# Side chains at the interface of a minibinder and a HEPN domain protein

Our target was a bacterial HEPN domain-containing protein.

Target sequence: MLKHAKSWLTNLDRASDDRKEHSVRAVRNVIIASRETAVYMRSMKDTGNQSHETEAHLSILWTELSFALQDIGITKLAKRCQIKGMHWANPNHYDEDFLQKADVGLERMEKLANEILVQINR

Starting minibinder: SDEEFDKRMDKFEKAYDKLEKKYEKAKEKGKLSLKFLIKAIKVFAGFLNIESGEDFDFEEVDEDD

The two are predicted to dock like this:
Amino acid sequence: MLKHAKSWLTNLDRASDDRKEHSVRAVRNVIIASRETAVYMRSMKDTGNQSHETEAHLSILWTELSFALQDIGITKLAKRCQIKGMHWANPNHYDEDFLQKADVGLERMEKLANEILVQINR
Amino acid sequence: SDEEFDKRMDKFEKAYDKLEKKYEKAKEKGKLSLKFLIKAIKVFAGFLNIESGEDFDFEEVDEDD
Repeated sequence: MLKHAKSWLTNLDRASDDRKEHSVRAVRNVIIASRETAVYMRSMKDTGNQSHETEAHLSILWTELSFALQDIGITKLAKRCQIKGMHWANPNHYDEDFLQKADVGLERMEKLANEILVQINR
Repeated sequence: SDEEFDKRMDKFEKAYDKLEKKYEKAKEKGKLSLKFLIKAIKVFAGFLNIESGEDFDFEEVDEDD
């Protein structure tokens, strides 16, 4: 029996199945919301055009992230994500400087979150 | 304001670097705990909301240290 493999399973198995599933879903929702937000912000910067269809999609993604955070007890940030989802459903107020300042941070965060998911799923 | 945004970005960068070091250590040991996942989710979600004008206390993420 592999000691390291057993240790990994023991640590993860101490969490309830619901908490594991909710945490994995939250990481997935972070990745999806981050990626789609970054893609849209770059598209707006490049073209100068808003897409109401894409903004409606982002609203859904941020609202789903809010639910996932609430399910794991991260209530303050869940409320902020819900407000952000409502913001995407309502127009325009995006500061171009935010995109420039945050773009590298979004990319770094997505890479790390994706690596974490790979490690969980193997 | 831009100054408040830059201040929050600095706090995020510190929290991210700390999280990344913990991740590398956890990966080396083969131990990726649920507690670490919760910390990571807080840092990620905090960054996604960095624009909101409400302070997210990235130090709360490490309160169990």

Every structure and every effect on binding here was a computer prediction, with nothing measured.

## Helix 2 and its neighbours on helix 1

Let's begin with L48Y, in the binder's second helix, where leucine lay against the target's S34, W62 and M109. This mutant's predicted affinity appeared far lower than that of the starting design, which remained the current lead. No reliable bound arrangement emerged, so we can only infer that the tyrosine ring was too bulky for the space.

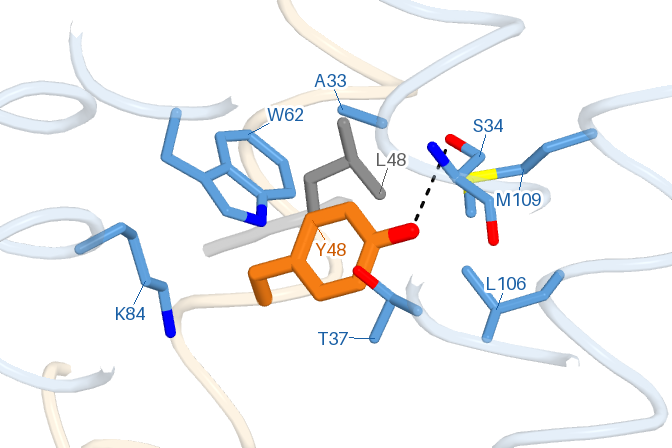
L48Y near target S34, W62 and M109, with the old side chain in gray, the new one in orange and target residues in blue. Dashes in these pictures mark polar contacts in a single prediction; the text follows the consensus of the predictions, so the two can differ.

Over on helix 1, D6E lengthened an aspartate that had no lasting contact with the target. The model suggested that this left affinity about where it was, and the substitution was not kept. Glutamate found no regular partner either, and with the charge conserved there was presumably little for the target to notice.

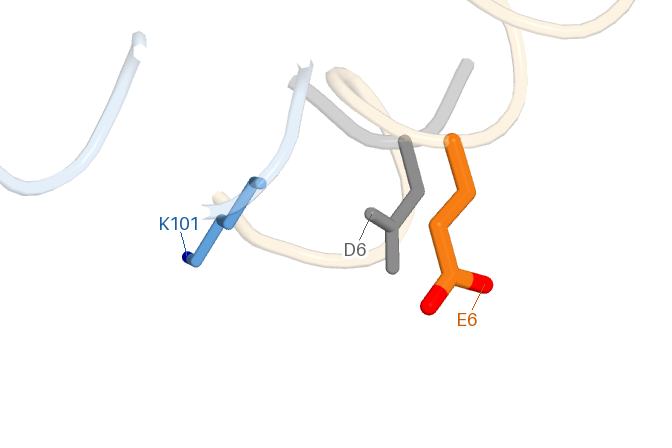
D6E, shown with target K101.

The next mutant combined Y16F on helix 1 with L34P and I38K on helix 2. Y16 had rested on the target's R108 and L112 and hydrogen-bonded to the R108 backbone, while L34 had met target R19 and I38 target I72. What the trio did to predicted binding was improve it, and this became the current lead.

F16 now touched target M109 as well as R108 and L112, P34 only grazed target R19, and K38 lay against target I74. Binder E20 gained a salt bridge to target R108, while binder E51 lost one to target K84. Phenylalanine may have suited the nonpolar patch, but we cannot divide the credit among the three.

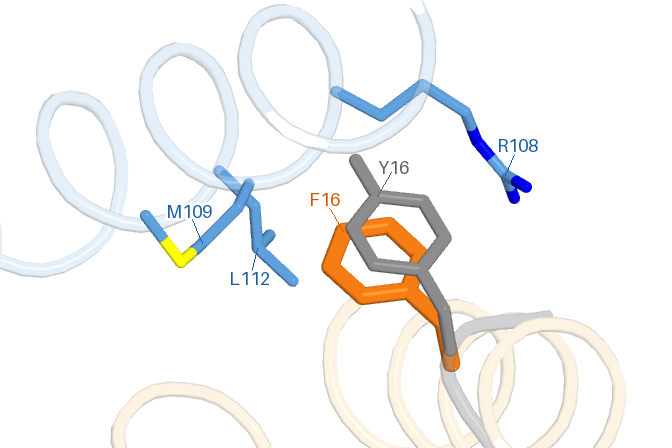
Y16F beside target R108, M109 and L112.

Back at position 48, L48A shortened a leucine that in this lead touched the target's V30, S34, W62 and M109. In the computed complex this was an affinity-enhancing change, and it was carried forward. Alanine kept only the W62 contact, and binder E51 regained its salt bridge to target K84. Notice the order: alanine, then leucine, then tyrosine. It suggested a cramped site, where a small side chain let the helix settle.

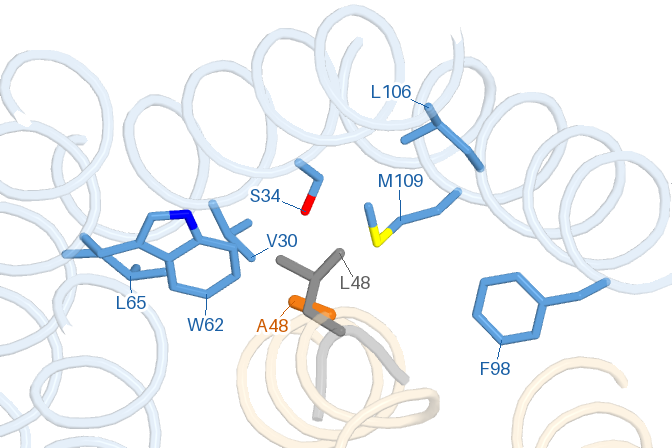
L48A among target V30, S34, W62 and M109.

One turn away, A45L enlarged an alanine that sat against the target's L69 and L77. The modeled complex suggested much looser binding than for the current lead. Leucine kept both partners and reached target V30, but binder I41 lost target S23 and I72, and binder K27 lost target Q119. The extra bulk probably nudged the binder out of its seat.

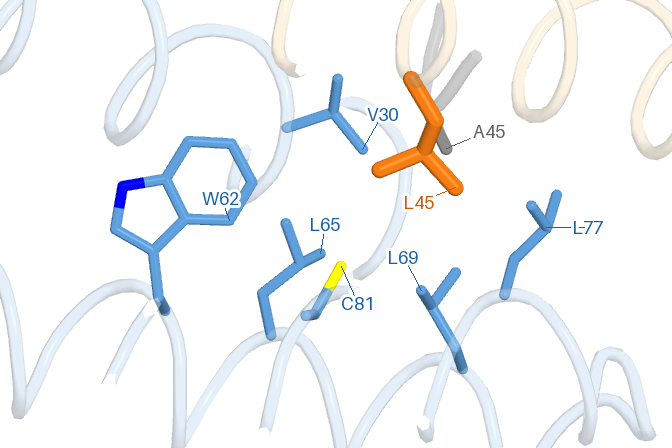
A45L with target V30, L69 and L77.

## Along the target helix bearing L112 and I116

Now to the loop between the binder's first two helices, where L32D replaced a leucine nestled against target I116 and Q119. The predicted effect was that binding got far weaker. The binder could no longer be placed with any certainty. A plausible reason is that aspartate gave up nonpolar contact and would have had to shed water to sit against an isoleucine.

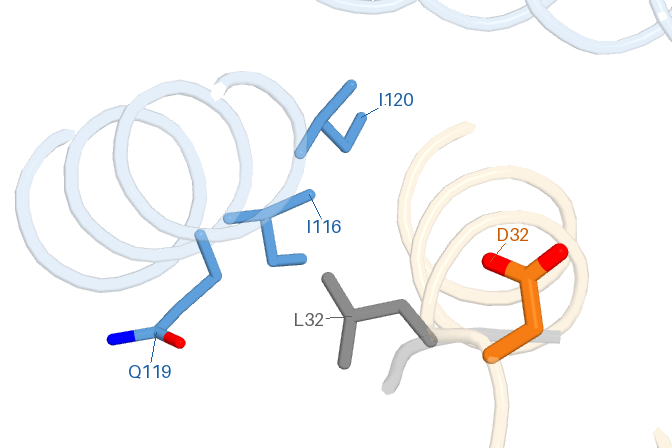
L32D overlaid on the earlier design's pose, near target I116, Q119 and I120.

Then came F16D, L37R and K38I together. F16 had covered the target's R108, M109 and L112, while on helix 2, L37 had touched target I120 and K38 target I74. Computed affinity seemed far lower than the current lead's, and there was no trustworthy complex to inspect. Putting charges at two hydrophobic contacts was probably costly, although neither substitution was tested alone.

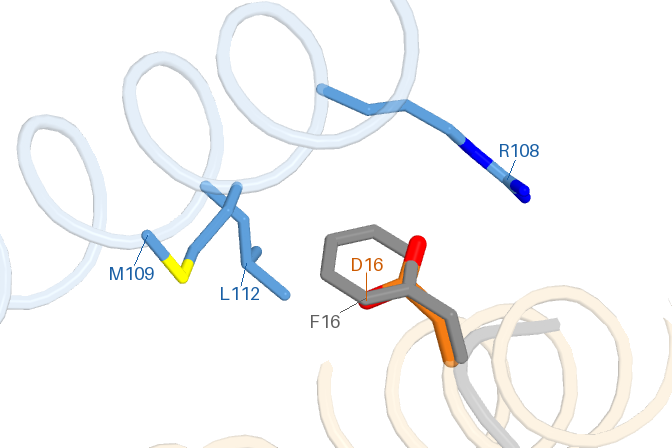
F16D superimposed on the earlier design's pose, with target R108, M109 and L112.

Another mutant joined F16I, K27E and F47H. F16 occupied that same patch, K27 on helix 1 leaned on target Q119, and F47 on helix 2 lay across target A102, G105, L106 and M109. The model suggested that these left affinity much lower than before, with the binding geometry unresolved. Glycine leaves a hollow in a helix surface that may suit phenylalanine better than the more polar histidine, but the other substitutions could have mattered as much.

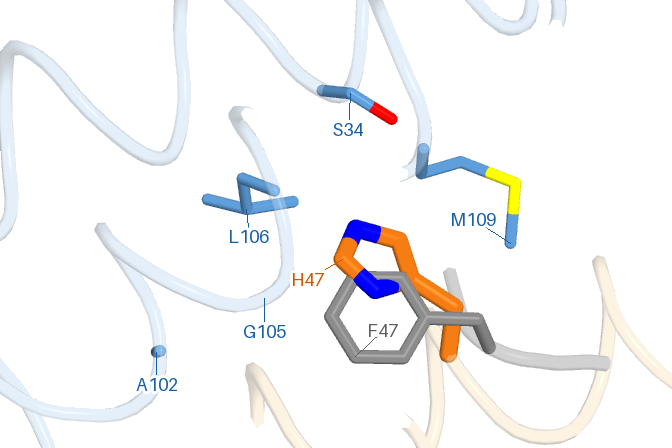
F47H beside target A102, G105, L106 and M109.

Y23Q changed a helix 1 tyrosine that spanned the target's L112, E115, I116 and Q119 and hydrogen-bonded to E115. What it did to modeled binding was reduce it sharply. Glutamine still touched target L112 and made a hydrogen bond to Q119, but both it and binder L32 lost target I116. Apparently a new hydrogen bond could not replace the broad surface of the ring.

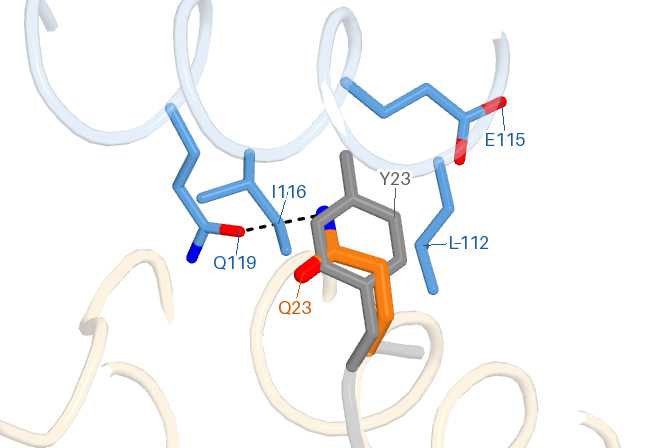
Y23Q facing target L112, E115, I116 and Q119.

## The target surface around I74 and W62

On helix 2, K42Q removed the charge from a lysine resting on target I74. For the binder in complex, this was predicted to be a roughly affinity-neutral change, so the lead kept lysine. Glutamine made the same contact, which suggested that the charge mattered little here.

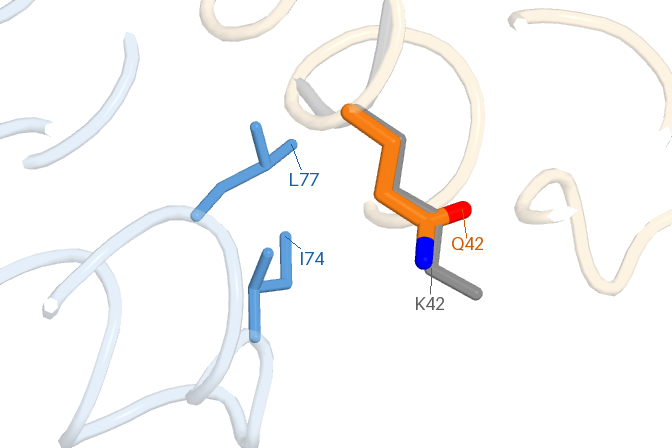
K42Q near target I74 and L77.

Consider next I41A, K42A and F56Q. On helix 2, I41 had fitted among the target's S23, A26, V27, I72 and I74, and K42 had touched I74; F56, in the following loop, had met target L77. The modeled complex pointed to looser binding than for the current lead. A41 retained only target A26, A42 still reached target I74, and Q56 had no persistent partner. Lost hydrophobic packing at 41 and 56 was a reasonable explanation, though their shares remained unknown.

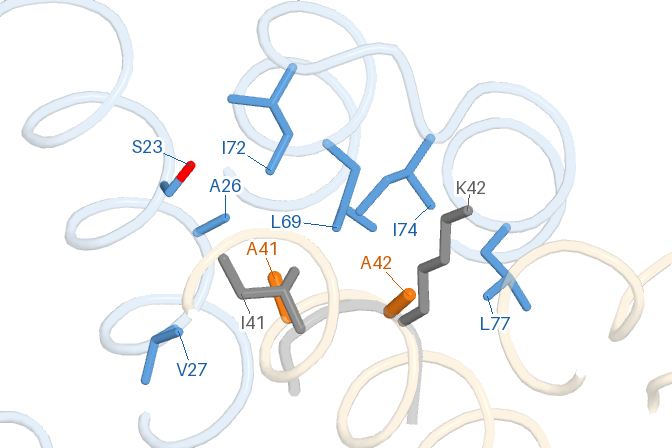
I41A and K42A with target S23, A26, V27, I72 and I74.

L19Y, F44L and A48Y also arrived as a set. L19 on helix 1 had touched target L112; on helix 2, F44 had sat among target V30, M109, L112, A113 and I116, and A48 against target W62. The expected effect was far weaker binding, and the model settled on no dependable placement. Tyrosine at 48 had fared badly by itself, making crowding a suspect without clearing the other substitutions.

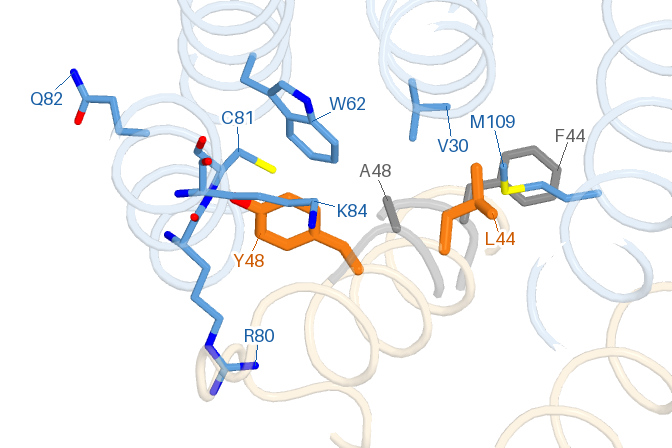
F44L and A48Y laid onto the earlier design's pose, with target V30, W62, K84 and M109.

At the end of helix 2, S52A took the hydroxyl off a serine that had no stable hold on the target. Predicted affinity appeared higher, and this mutant became the current lead. A52 tucked against the target's W62, K84 and W88, and its backbone hydrogen-bonded to target K84 and N92. Nearby, binder N49 reached target W62, while binder E51 traded its salt bridge with target K84 for a hydrogen bond to target S34. A methyl group was probably easier to bury beside tryptophans, and alanine may also have steadied the helix.

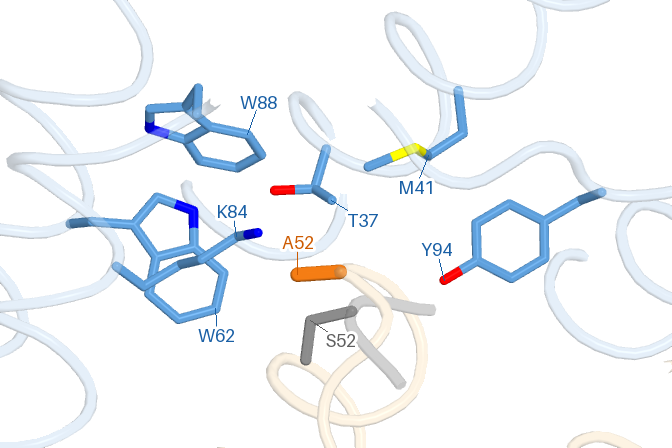
S52A, with the old binder laid onto the new pose, near target W62, K84 and W88.

## The target surface around M109 and F98

From that lead came F12L, F16V and F36A. On helix 1, F12 had contacted target M109, and F16 target R108, M109 and L112; on helix 2, F36 had contacted target I116. The model suggested that this left affinity far lower, and it offered no convincing bound structure. All the replacements were nonpolar, so the loss more likely reflected size and shape, at the interface or within the binder's own fold.

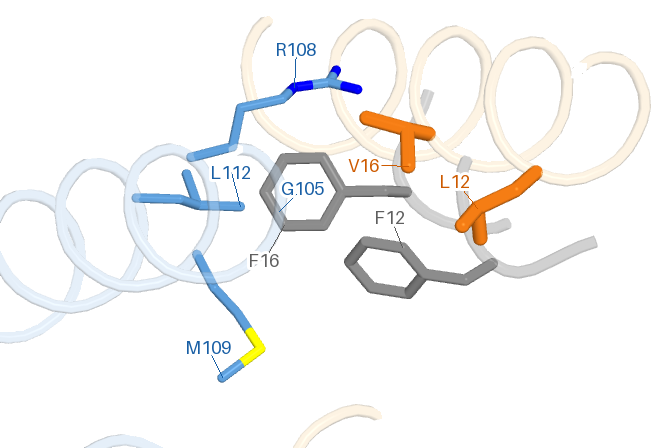
F16V and F12L overlaid on the earlier design's pose, with target R108, M109 and L112.

Another combination was D17G, F44Y and A52S. D17 on helix 1 had formed a salt bridge with target R108, F44 had filled the pocket around target V30 and M109, and A52 had lain by target W62 and W88. What these did to computed binding was reduce it greatly. G17 and S52 held no regular contacts. Y44 reached target I31 and hydrogen-bonded to the backbone of target M109 and A113, but lost L112 and I116. Restoring serine undid an earlier gain, and a helix-loosening glycine or a buried hydroxyl may have added to the cost.

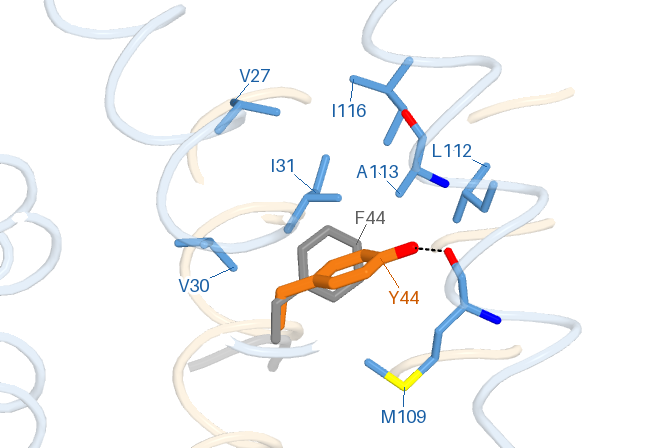
F44Y among target V30, I31, M109 and A113.

On helix 1, M9L exchanged a methionine that lay on the target's F98 and K101. In the modeled complex, this was a strongly affinity-reducing change. Leucine made no sustained contact, and farther away binder A48 lost target S34 and binder N49 lost target W62. The shorter, branched side chain probably lacked methionine's reach.

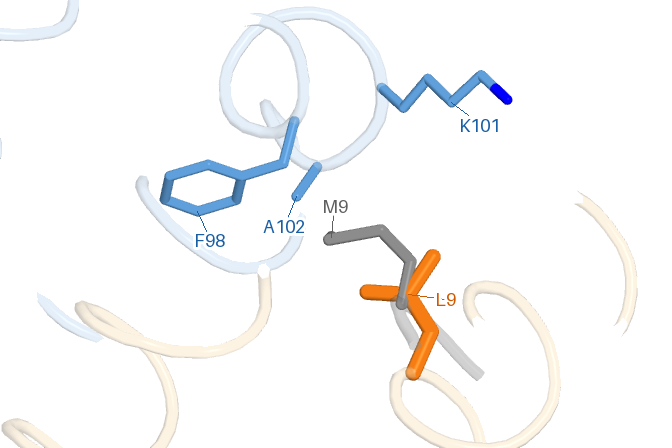
M9L beside target F98, K101 and A102.

F44M replaced the ring enclosed by the target's V30, M109, L112, A113 and I116. The modeled complex suggested essentially unchanged binding, and the current lead kept phenylalanine. Methionine held all those partners except I116, although binder E51 lost its hydrogen bond to target S34. It seemed that a long, flexible nonpolar chain could stand in for the ring.

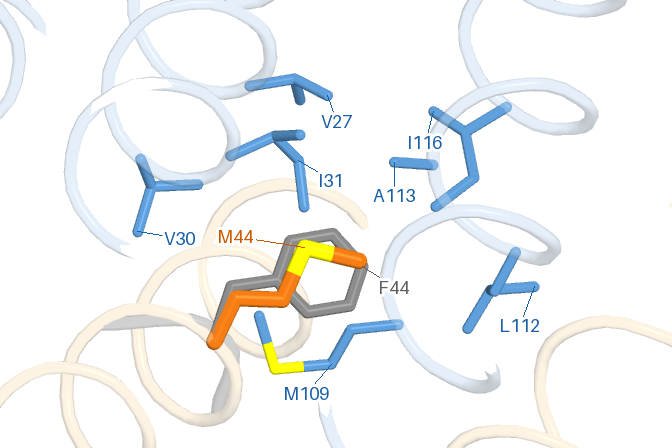
F44M surrounded by target V30, M109, L112, A113 and I116.

## The interface as a whole

The best design of the series carried Y16F, L34P, I38K, L48A and S52A. It was predicted to bind far better than the start, with a confidently modeled interface.

Final sequence: SDEEFDKRMDKFEKAFDKLEKKYEKAKEKGKLSPKFLKKAIKVFAGFANIEAGEDFDFEEVDEDD

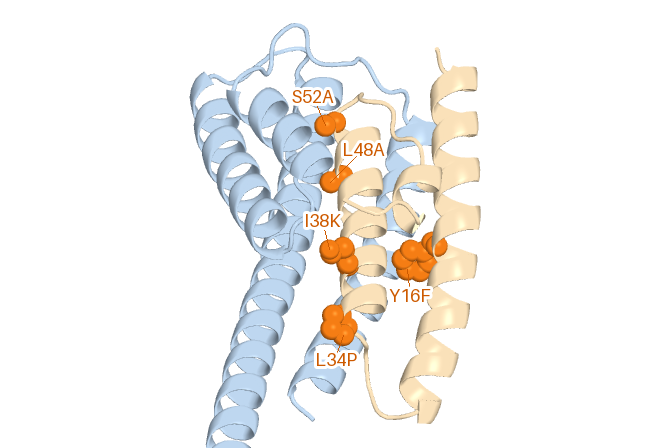
The final complex, with the target in pale blue, the binder in pale orange and side chains that differ from the start as orange spheres.

So what did this target want from a binder? The predictions favored broad hydrophobic cover along the target helix bearing M109, L112 and I116. Single substitutions made the clearest case for the binder's tyrosine at 23 and leucine at 32, and for methionine at 9 reaching toward target F98. Binder position 44 accepted phenylalanine or methionine. Support for the binder's F12, F16, F36, L37, I41, F47 and F56 came only from combined substitutions and was less certain. Around this core, binder D17 and E20 paired with target R108, while the charge at binder position 42 appeared dispensable.

Along the later turns of helix 2, the predictions favored small side chains, with alanine at binder positions 45, 48 and 52. They argued against bulk at 45 or 48, serine at 52, leucine at 9, glutamine at 23 and a negative charge at 32.